Interviewer: One arginine on our target, a four helix bundle protein from Verrucomicrobiales, sits amid an aspartate, a methionine and a tryptophan of the starting antibody Fv.

The target is: MDPEPTKTFEDLEAWKSGREFRIFVFRNILPILTKAREYDLGDQLKRSSRSVTHNIAEGHGRFHFLDNYRFCSQARGSLNEVLDQIITCHDDSLISNDLYESGRDHFNKTLRILNGYMSWLKRSAQQQAPKKPLN

The starting design is: VH: EVQLVESGGGLVQPGGSLRLSCATSGFTFNIFAMSWVRQPPGKALEWLGFIKSEVGGGTTEYSASVKGRFSISRDNSQSILYLQMNTLRAEDSATYYCARVRIYNKGMDYWGQGTSVTVSS VL: DIVMTQSPSSLAVSAGEKVTMSCKSSQSLRNEFDGMNALAWYQQKPGQSPKLLIYWASTRDSGVPDRFTGSGSGTDFTLTINGVQAEDLAVYYCKQFYSGHTFGGGTKLELK

Here is the predicted structure of the unmutated complex.
Amino acid sequence: MDPEPTKTFEDLEAWKSGREFRIFVFRNILPILTKAREYDLGDQLKRSSRSVTHNIAEGHGRFHFLDNYRFCSQARGSLNEVLDQIITCHDDSLISNDLYESGRDHFNKTLRILNGYMSWLKRSAQQQAPKKPLN
Amino acid sequence: EVQLVESGGGLVQPGGSLRLSCATSGFTFNIFAMSWVRQPPGKALEWLGFIKSEVGGGTTEYSASVKGRFSISRDNSQSILYLQMNTLRAEDSATYYCARVRIYNKGMDYWGQGTSVTVSS
Amino acid sequence: DIVMTQSPSSLAVSAGEKVTMSCKSSQSLRNEFDGMNALAWYQQKPGQSPKLLIYWASTRDSGVPDRFTGSGSGTDFTLTINGVQAEDLAVYYCKQFYSGHTFGGGTKLELK
């Protein structure tokens, strides 16, 4: 507890990065898919990008490190689905090289952060974290 | 072809102000973060600051050496990056570069050719 | 504030030689969660703008020749050029991006 205003999943770097990726998808890719009448691909991409942040947030609500880890593993699965769908958009010539490269950049950033967080959760489960989020 | 072209450099008196521009083309400006870096003659590179993409909310970070005096902004509709420099000092004399930033590795992958600023009485 | 120290400040070599230059940080650049080191190397040829060579201490950027190798962890980092070529004559800067961004003082590579 804390002092302080808030200590929610919103403080997690993995969630922040996943949120930025979702916003990138919604603002830059989904409108293109809608205009191209790619409704099925658009719906898939919408669901997978939302699932990344939903799973990270749900995992954060779990007291046990391994439960949190399992939700983060599901978030990583959804993150890979987003990348596959962006690759599909690019292969079908629906998005520009700039959007494709930026999408991969967002994916790589989120994956790195999420993997680091998951590694920390696994180590903490094995030894009881010496520094837990109070709060 | 990705191009970044700085302009607005010149001679300015101490205490003065100057605004630099970085005109960009050949890429989708609004989805990239951007940075300013300077290099005094014969000296090392110095990172000045960074502005996030539209998705990142356009927020800024600055080095301690310029925080409070310099301001970075962007015009996404015209694809132009700006550096507003206030309260200029002799040690601000340098070549100023703009650069495009990749968010994964924070690497500056494309740079302009630079514009020269001289602060002298 | 992280201080970056490069050595030597300059060195002269013959074409084909192996070159090693050092970059040291005042505190660890290693992220405790993913083990990655927030260090990059840039090349600046005379009269030109800098170019990114290496990021995350050891990953070559696209198009960078195999002769460039980054290594090290924590506070001690090395750039190695195995078989220096004439076009490699430049000043090499390391840059930390662990907390803020700070360039080192540079190492100037000259031809004998």
């Amino acid at each position: 507890m804390d002092p302080e205003p808030t200590k929610t999943f919103e403080d997690l770097e993995a969630w922040k990065s996943g949120r930025e990726f979702r916003i990138f998808v919604f603002r830059n890719i989904l409108p293109i898919l809608t205009k191209a009448r790619e409704y099925d691909l658009g719906d898939q991409l919408k669901r997978s990008s939302r699932s990344v942040t939903h799973n990270i947030a749900e995992g954060h609500g779990r007291f046990h490190f391994l439960d949190n880890y399992r939700f983060c593993s599901q978030a990583r699965g959804s993150l890979n689905e987003v990348l596959d769908q962006i690759i599909t958009c690019h292969d079908d010539s629906l998005i520009s090289n700039d959007l494709y490269e930026s999408g991969r950049d967002h994916f790589n950033k989120t994956l790195r952060i999420l993997n680091g967080y998951m590694s920390w959760l696994k180590r903490s489960a094995q030894q009881q974290a010496p520094k837990k989020p109070l709060n | 072809e990705v191009q970044l072209v700085e302009s607005g450099g010149g001679l300015v008196q101490p205490g003065g102000s100057l605004r630099l521009s970085c005109a960009t083309s050949g890429f989708t400006f609004n989805i990239f973060a951007m940075s300013w870096v300077r290099q005094p003659p014969g000296k090392a590179l110095e990172w000045l600051g960074f502005i996030k993409s539209e998705v990142g909310g356009g927020t800024t970070e600055y080095s301690a050496s310029v925080k409070g005096r310099f301001s970075i902004s962007r015009d996404n509709s015209q694809s132009i990056l700006y550096l507003q420099m206030n309260t200029l000092r002799a040690e601000d004399s340098a070549t100023y570069y703009c650069a495009r930033v990749r968010i994964y590795n924070k690497g500056m992958d494309y740079w302009g050719q630079g514009t020269s600023v001289t602060v002298s009485s | 504030d992280i201080v970056m120290t490069q050595s030597p400040s300059s060195l002269a070599v013959s074409a084909g030689e192996k070159v090693t230059m050092s970059c040291k940080s005042s505190q660890s650049l290693r992220n405790e969660f993913d083990g990655m080191n927030a260090l990059a190397w840039y090349q600046q040829k005379p009269g030109q703008s800098p170019k990114l060579l290496i990021y995350w201490a050891s990953t070559r950027d696209s198009g960078v020749p195999d002769r460039f190798t980054g290594s090290g962890s924590g506070t001690d980092f090395t750039l190695t050029i195995n078989g220096v070529q004439a076009e490699d004559l430049a000043v090499y800067y390391c840059k930390q991006f662990y907390s803020g961004h700070t360039f080192g003082g540079g190492t100037k590579l000259e031809l004998k």

Designer: That is Arg112. Numbering runs sequentially along each chain; HC and LC mark the antibody's heavy and light chains, and unmarked residues are the target's. Every structure and change in binding here is computed, not measured.

Interviewer: HC Tyr104, in CDR-H3, rests against Asp105, Asn108 and Arg112. Before I order HC Y104D, does it hurt binding?

Designer: Yes, predicted binding suffers badly, and no reliable pose emerges. Aspartate probably sacrifices the ring's packing while repelling Asp105.

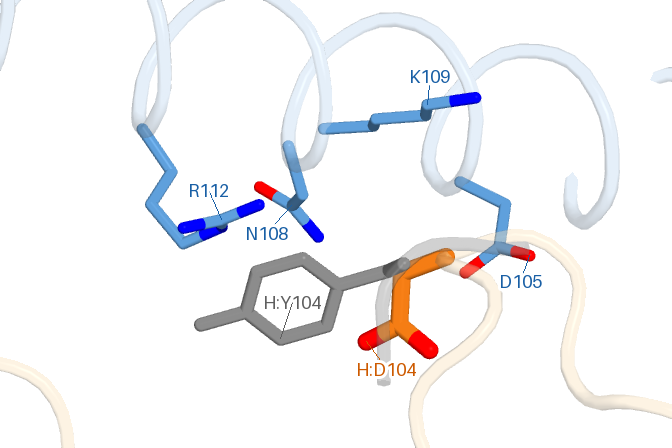
HC Y104D overlaid on the earlier pose near Asp105, Asn108 and Arg112, with the old side chain gray, the new orange and target residues blue. Throughout, dashed lines are the polar contacts of just the one model drawn; the text counts only contacts that most of the models share.

Interviewer: In CDR-H1, HC Phe27 grazes Asp98 and HC Ile31 meets Asp98, Leu99 and Ser102; in CDR-H3, HC Ile103 meets Asp105, His106 and Lys109. Does the HC F27E, I31W, I103F variant outperform the incumbent?

Designer: No, it is predicted to underperform severely, without a dependable pose. Larger rings may crowd the helix, or glutamate may repel Asp98; I can't separate the effects.

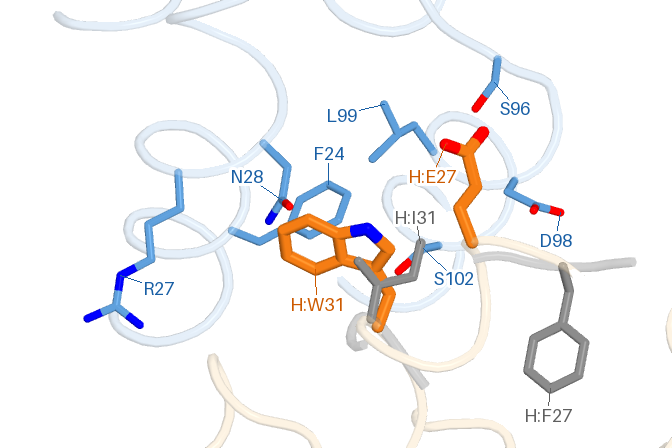
HC I31W and F27E overlaid on the earlier pose near Asp98, Leu99 and Ser102.

Interviewer: LC Asp34, in CDR-L1, forms a salt bridge with Arg112. Does LC D34R improve recognition?

Designer: No, modelled recognition worsens sharply, and the pose is uncertain. Like charges probably repel where opposite ones paired.

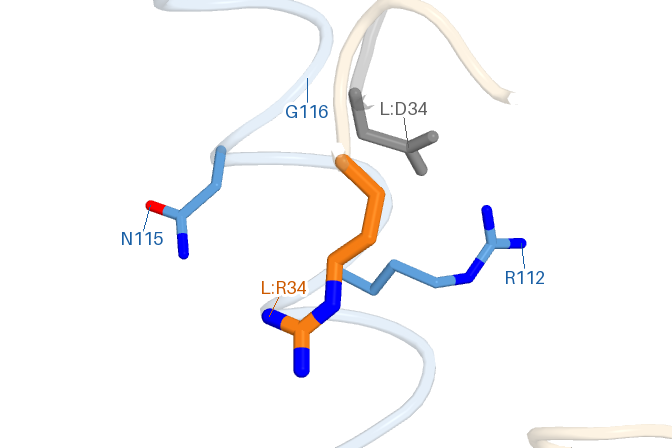
LC D34R overlaid on the earlier pose near Arg112.

Interviewer: HC I31P replaces the isoleucine against Asp98, Leu99 and Ser102. Does it hurt?

Designer: Yes, predicted binding suffers. Proline meets Phe24 and Ser102. Contacts appear elsewhere, including a bridge from HC Glu54 to Arg27, but HC Arg102 loses its bridge to Asp105. Proline's rigid backbone may shift how the loops sit.

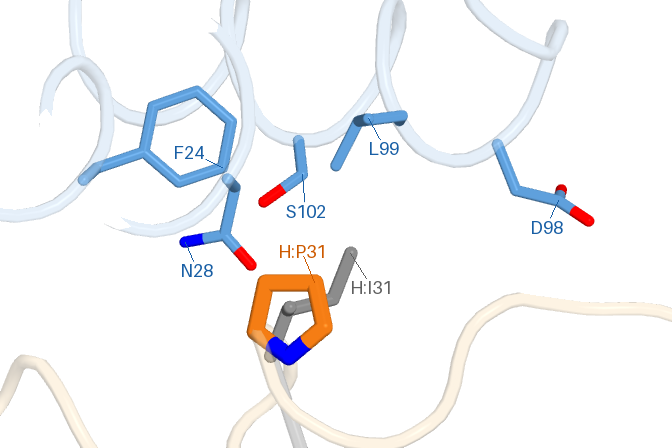
HC I31P with Phe24, Asp98 and Ser102.

Interviewer: HC Lys52, in CDR-H2, brushes Glu20, while HC Asn105 in CDR-H3 and LC Asn31 in CDR-L1 make no lasting contact. Do HC K52E, HC N105T and LC N31Y together outperform the incumbent?

Designer: Yes, in the predictions they do, and all three carry forward. Only LC Tyr31 reaches the target, grazing Arg112. HC Phe32 gains Asp98 and LC Phe33 trades Trp120 for Arg112, while HC Ile31 loses Asp98 and HC Ile103 loses Lys109. These exchanges don't clearly explain the gain.

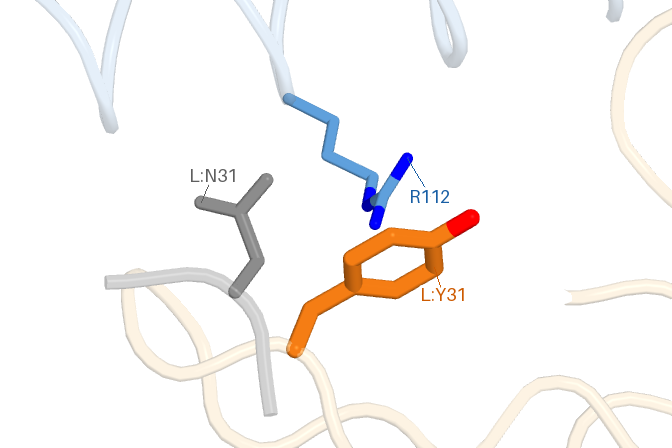
LC N31Y with Arg112.

Interviewer: HC Gly56, in CDR-H2, skims Glu20, LC Tyr31 grazes Arg112, and LC Asp61 in CDR-L2 has no stable contact. Do HC G56S, LC Y31N and LC D61A improve recognition?

Designer: No, predicted recognition is essentially unaffected, so the incumbent stays. The serine hydrogen-bonds to Glu20 and the asparagine still grazes Arg112, but LC Phe33 leaves that arginine. Gain and loss may cancel.

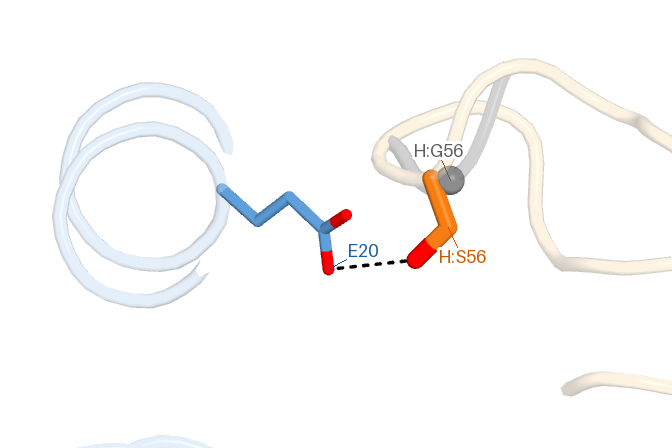
HC G56S with Glu20.

Interviewer: HC Thr28, in CDR-H1, hydrogen-bonds to Asp98, HC Gly56 skims Glu20, and HC Tyr104 now lies along Asp105, Asn108 and Lys109. Before I order HC T28N, G56R and Y104Q together, do they hurt?

Designer: Yes, computed binding suffers greatly, with no trustworthy pose. I suspect the lost aromatic ring, though the other substitutions could contribute.

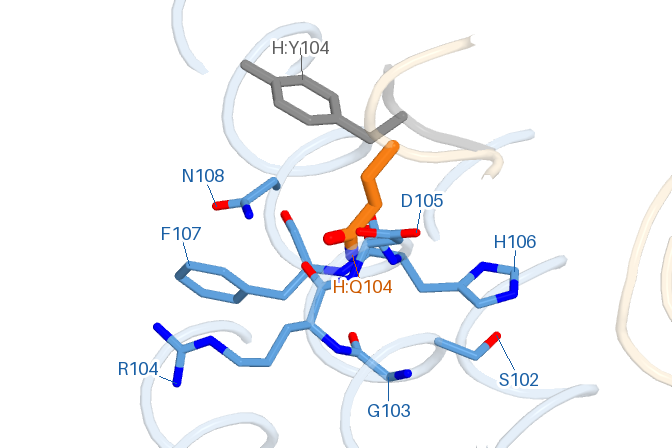
HC Y104Q overlaid on the earlier pose near Asp105, His106 and Asn108.

Interviewer: HC Arg102, in CDR-H3, bridges to both Glu101 and Asp105. Does HC R102K outperform the incumbent?

Designer: No, it is predicted to underperform. Lysine touches Asp105 but makes neither salt bridge. Arginine's broad guanidinium group can apparently span two carboxylates in a way that lysine's single amine cannot.

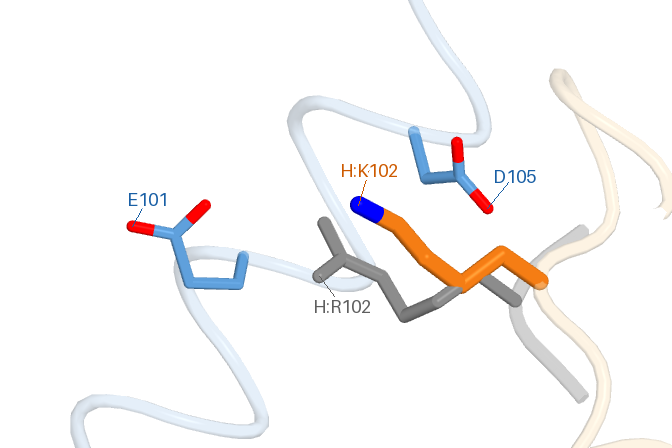
HC R102K with Glu101 and Asp105.

Interviewer: LC Ala38, in CDR-L1, has no consistent target contact. Does LC A38S improve recognition?

Designer: Yes, predicted recognition improves, making this the incumbent. Serine only brushes Arg112, but LC Glu32 gains a salt bridge to Arg123, and LC Phe33 exchanges Arg112 for Ser119 and Arg123. The benefit may be indirect, with the loop settling further along the helix.

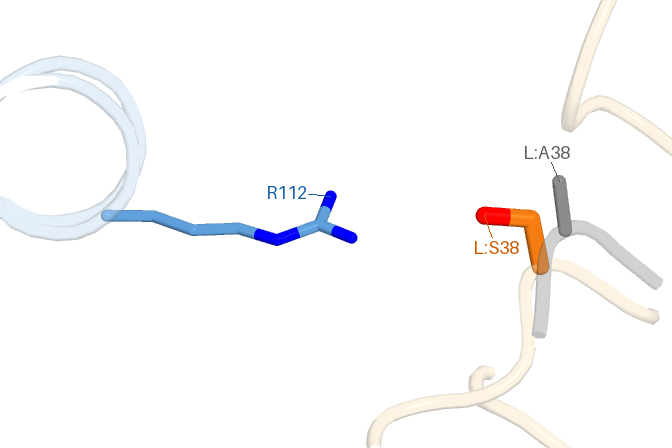
LC A38S with Arg112.

Interviewer: HC Arg102 still bridges Glu101 and Asp105 in this incumbent. Does HC R102K hurt here?

Designer: Yes, and this time predicted binding suffers heavily. Lysine scarcely reaches Asp105, again suggesting that positive charge alone is insufficient.

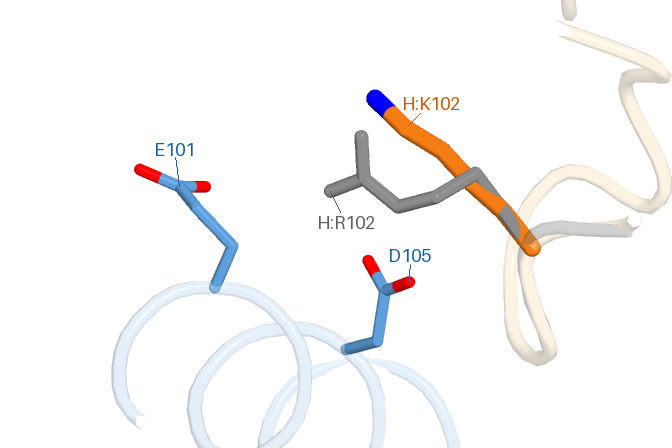
HC R102K beside Glu101 and Asp105.

Interviewer: HC Asn30, in CDR-H1, hydrogen-bonds to the target's Asn28, HC Arg102 holds its acidic pair, and LC Ser38 brushes Arg112. Does the variant with HC N30T, HC R102H and LC S38Y outperform the incumbent?

Designer: No, it falls far behind in the predictions and lacks a convincing pose. Histidine, shorter and mostly neutral, probably cannot keep the bridges, although the threonine or bulky tyrosine may share the blame.

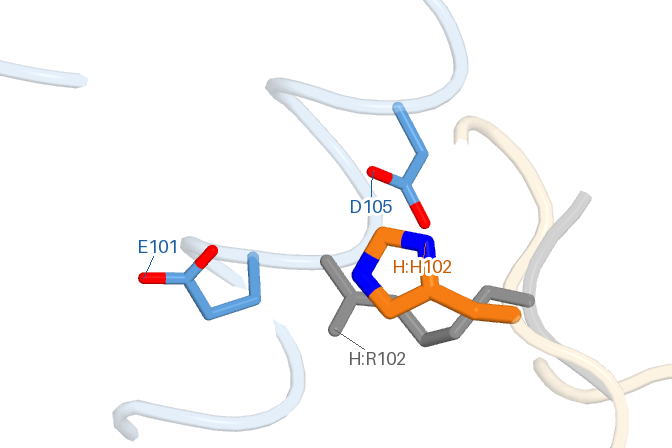
HC R102H overlaid on the earlier pose near Glu101 and Asp105.

Interviewer: HC Phe27 grazes Asp98, HC Arg102 pairs with Glu101 and Asp105, and HC Tyr104 covers Asp105, Asn108 and Lys109. Do HC F27Y, R102K and Y104R improve recognition?

Designer: No, modelled recognition worsens greatly, leaving no reliable pose. The lysine is already costly alone, and arginine replacing the ring may also be repelled by Lys109 and Arg112.

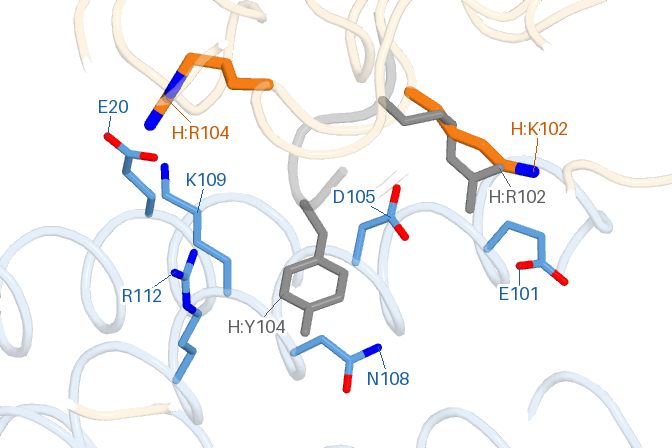
HC Y104R and R102K overlaid on the earlier pose near Glu101, Asp105, Lys109 and Arg112.

Interviewer: HC Thr28 has a backbone hydrogen bond with Asp98, HC Gly56 skims Glu20, and LC Phe33, in CDR-L1, covers Gly116, Ser119 and Arg123. Before I order HC T28V, HC G56A and LC F33L together, do they hurt?

Designer: Yes, predicted binding suffers. Valine merely grazes Asp98, alanine skims Glu20, and leucine keeps Gly116 and Ser119 but misses Arg123, which also loses its bridge to LC Glu32. Those losses seem to outweigh new bridges from HC Glu54 to Arg27 and HC Arg100 to Asp98.

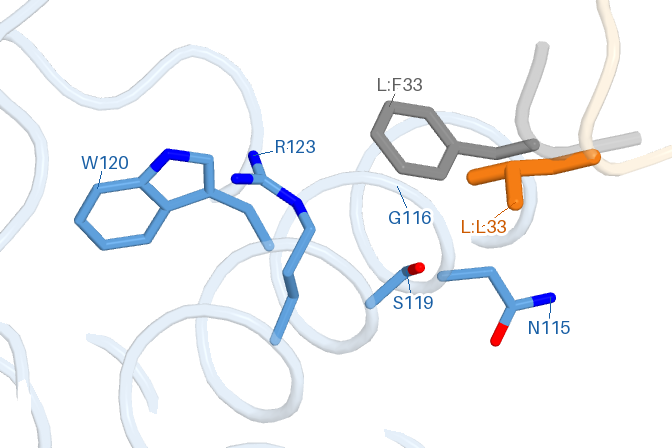
LC F33L with Gly116, Ser119 and Arg123.

Interviewer: HC Y104N replaces the ring over Asp105, Asn108 and Lys109. Does that variant outperform the incumbent?

Designer: No, it is predicted to underperform by a wide margin, with no settled pose. Asparagine is neutral, so lost packing explains this position better than charge repulsion alone.

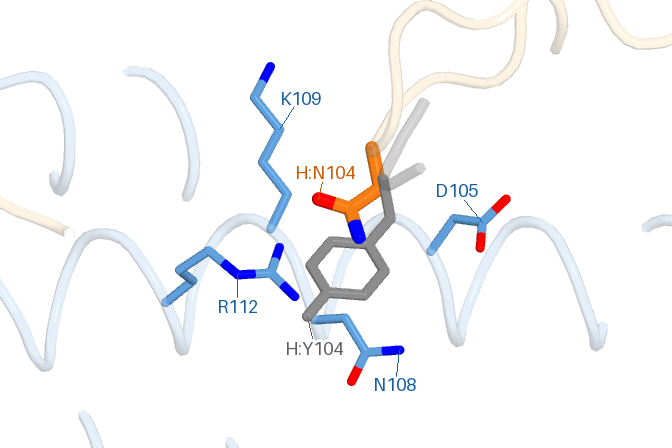
HC Y104N with Asp105, Asn108 and Lys109.

Interviewer: HC Ile103 sits against Asp105 and His106. Does HC I103R improve recognition?

Designer: No, computed recognition worsens drastically, and the pose is unresolved. Despite the nearby aspartate, this spot may need compact hydrophobic packing, and Lys109 could repel an arginine.

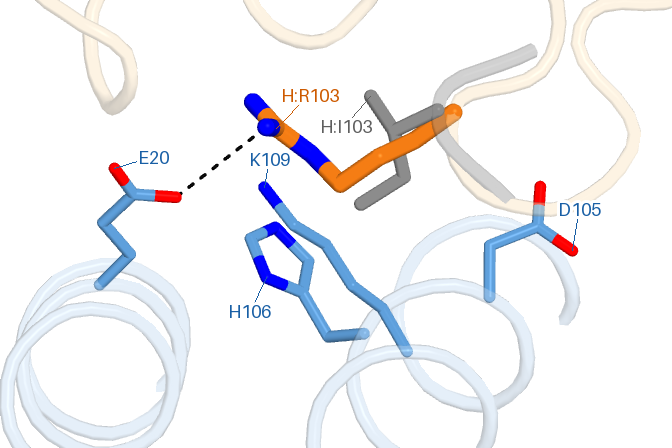
HC I103R with Asp105, His106 and Lys109.

Interviewer: HC Gly56 still only skims Glu20. Before I put HC G56T on the order sheet, does it hurt?

Designer: No, it is actually predicted to help, and it carries forward. Threonine rests against Glu20, probably supplying contact surface that glycine lacks.

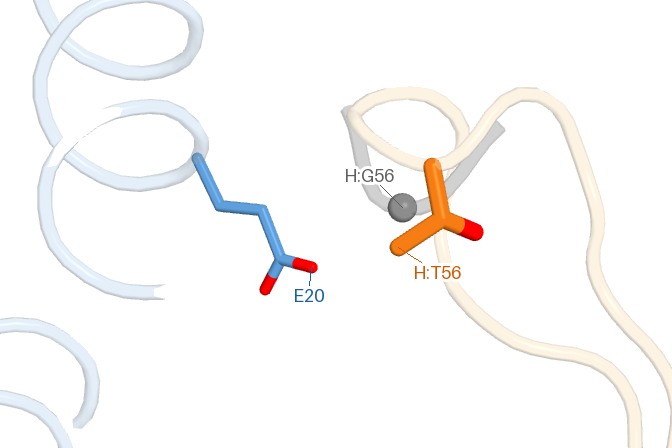
HC G56T with Glu20.

Interviewer: Which design is best overall?

Designer: The one carrying HC K52E, G56T and N105T with LC N31Y and A38S. Its predicted binding is far better than the starting design's, and its interface is modelled with confidence.

Its sequence is: VH: EVQLVESGGGLVQPGGSLRLSCATSGFTFNIFAMSWVRQPPGKALEWLGFIESEVTGGTTEYSASVKGRFSISRDNSQSILYLQMNTLRAEDSATYYCARVRIYTKGMDYWGQGTSVTVSS VL: DIVMTQSPSSLAVSAGEKVTMSCKSSQSLRYEFDGMNSLAWYQQKPGQSPKLLIYWASTRDSGVPDRFTGSGSGTDFTLTINGVQAEDLAVYYCKQFYSGHTFGGGTKLELK

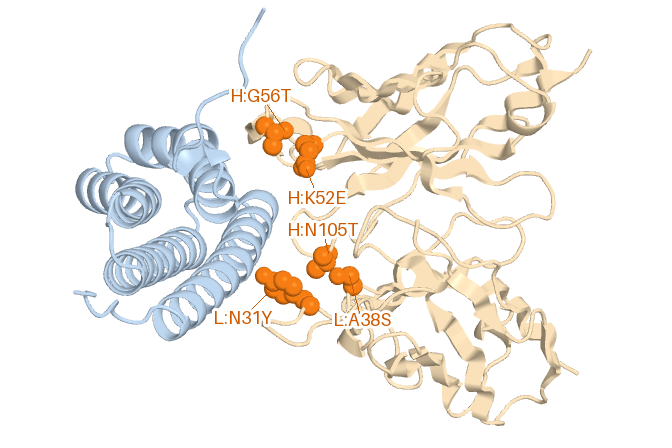
The final complex, with the target pale blue, the binder pale orange and side chains that differ from the start as orange spheres.

Interviewer: What does this target want from a binder?

Designer: The predictions favor a CDR-H3 core with arginine at HC 102 spanning Glu101 and Asp105, a compact hydrophobic residue at HC 103 against His106, and tyrosine at HC 104 along Asp105, Asn108 and Lys109. In CDR-L1 they favor an acid at LC 34 for Arg112 and serine at LC 38, and more tentatively LC Glu32 and LC Phe33 reaching Arg123. Across the site, they favor threonine at HC 56 against Glu20, and probably hydrogen bonding from HC Thr28 to Asp98.

They argue against proline at HC 31, positive charge at LC 34 or HC 103, small polar replacements for HC Tyr104, and even a conservative lysine in place of HC Arg102.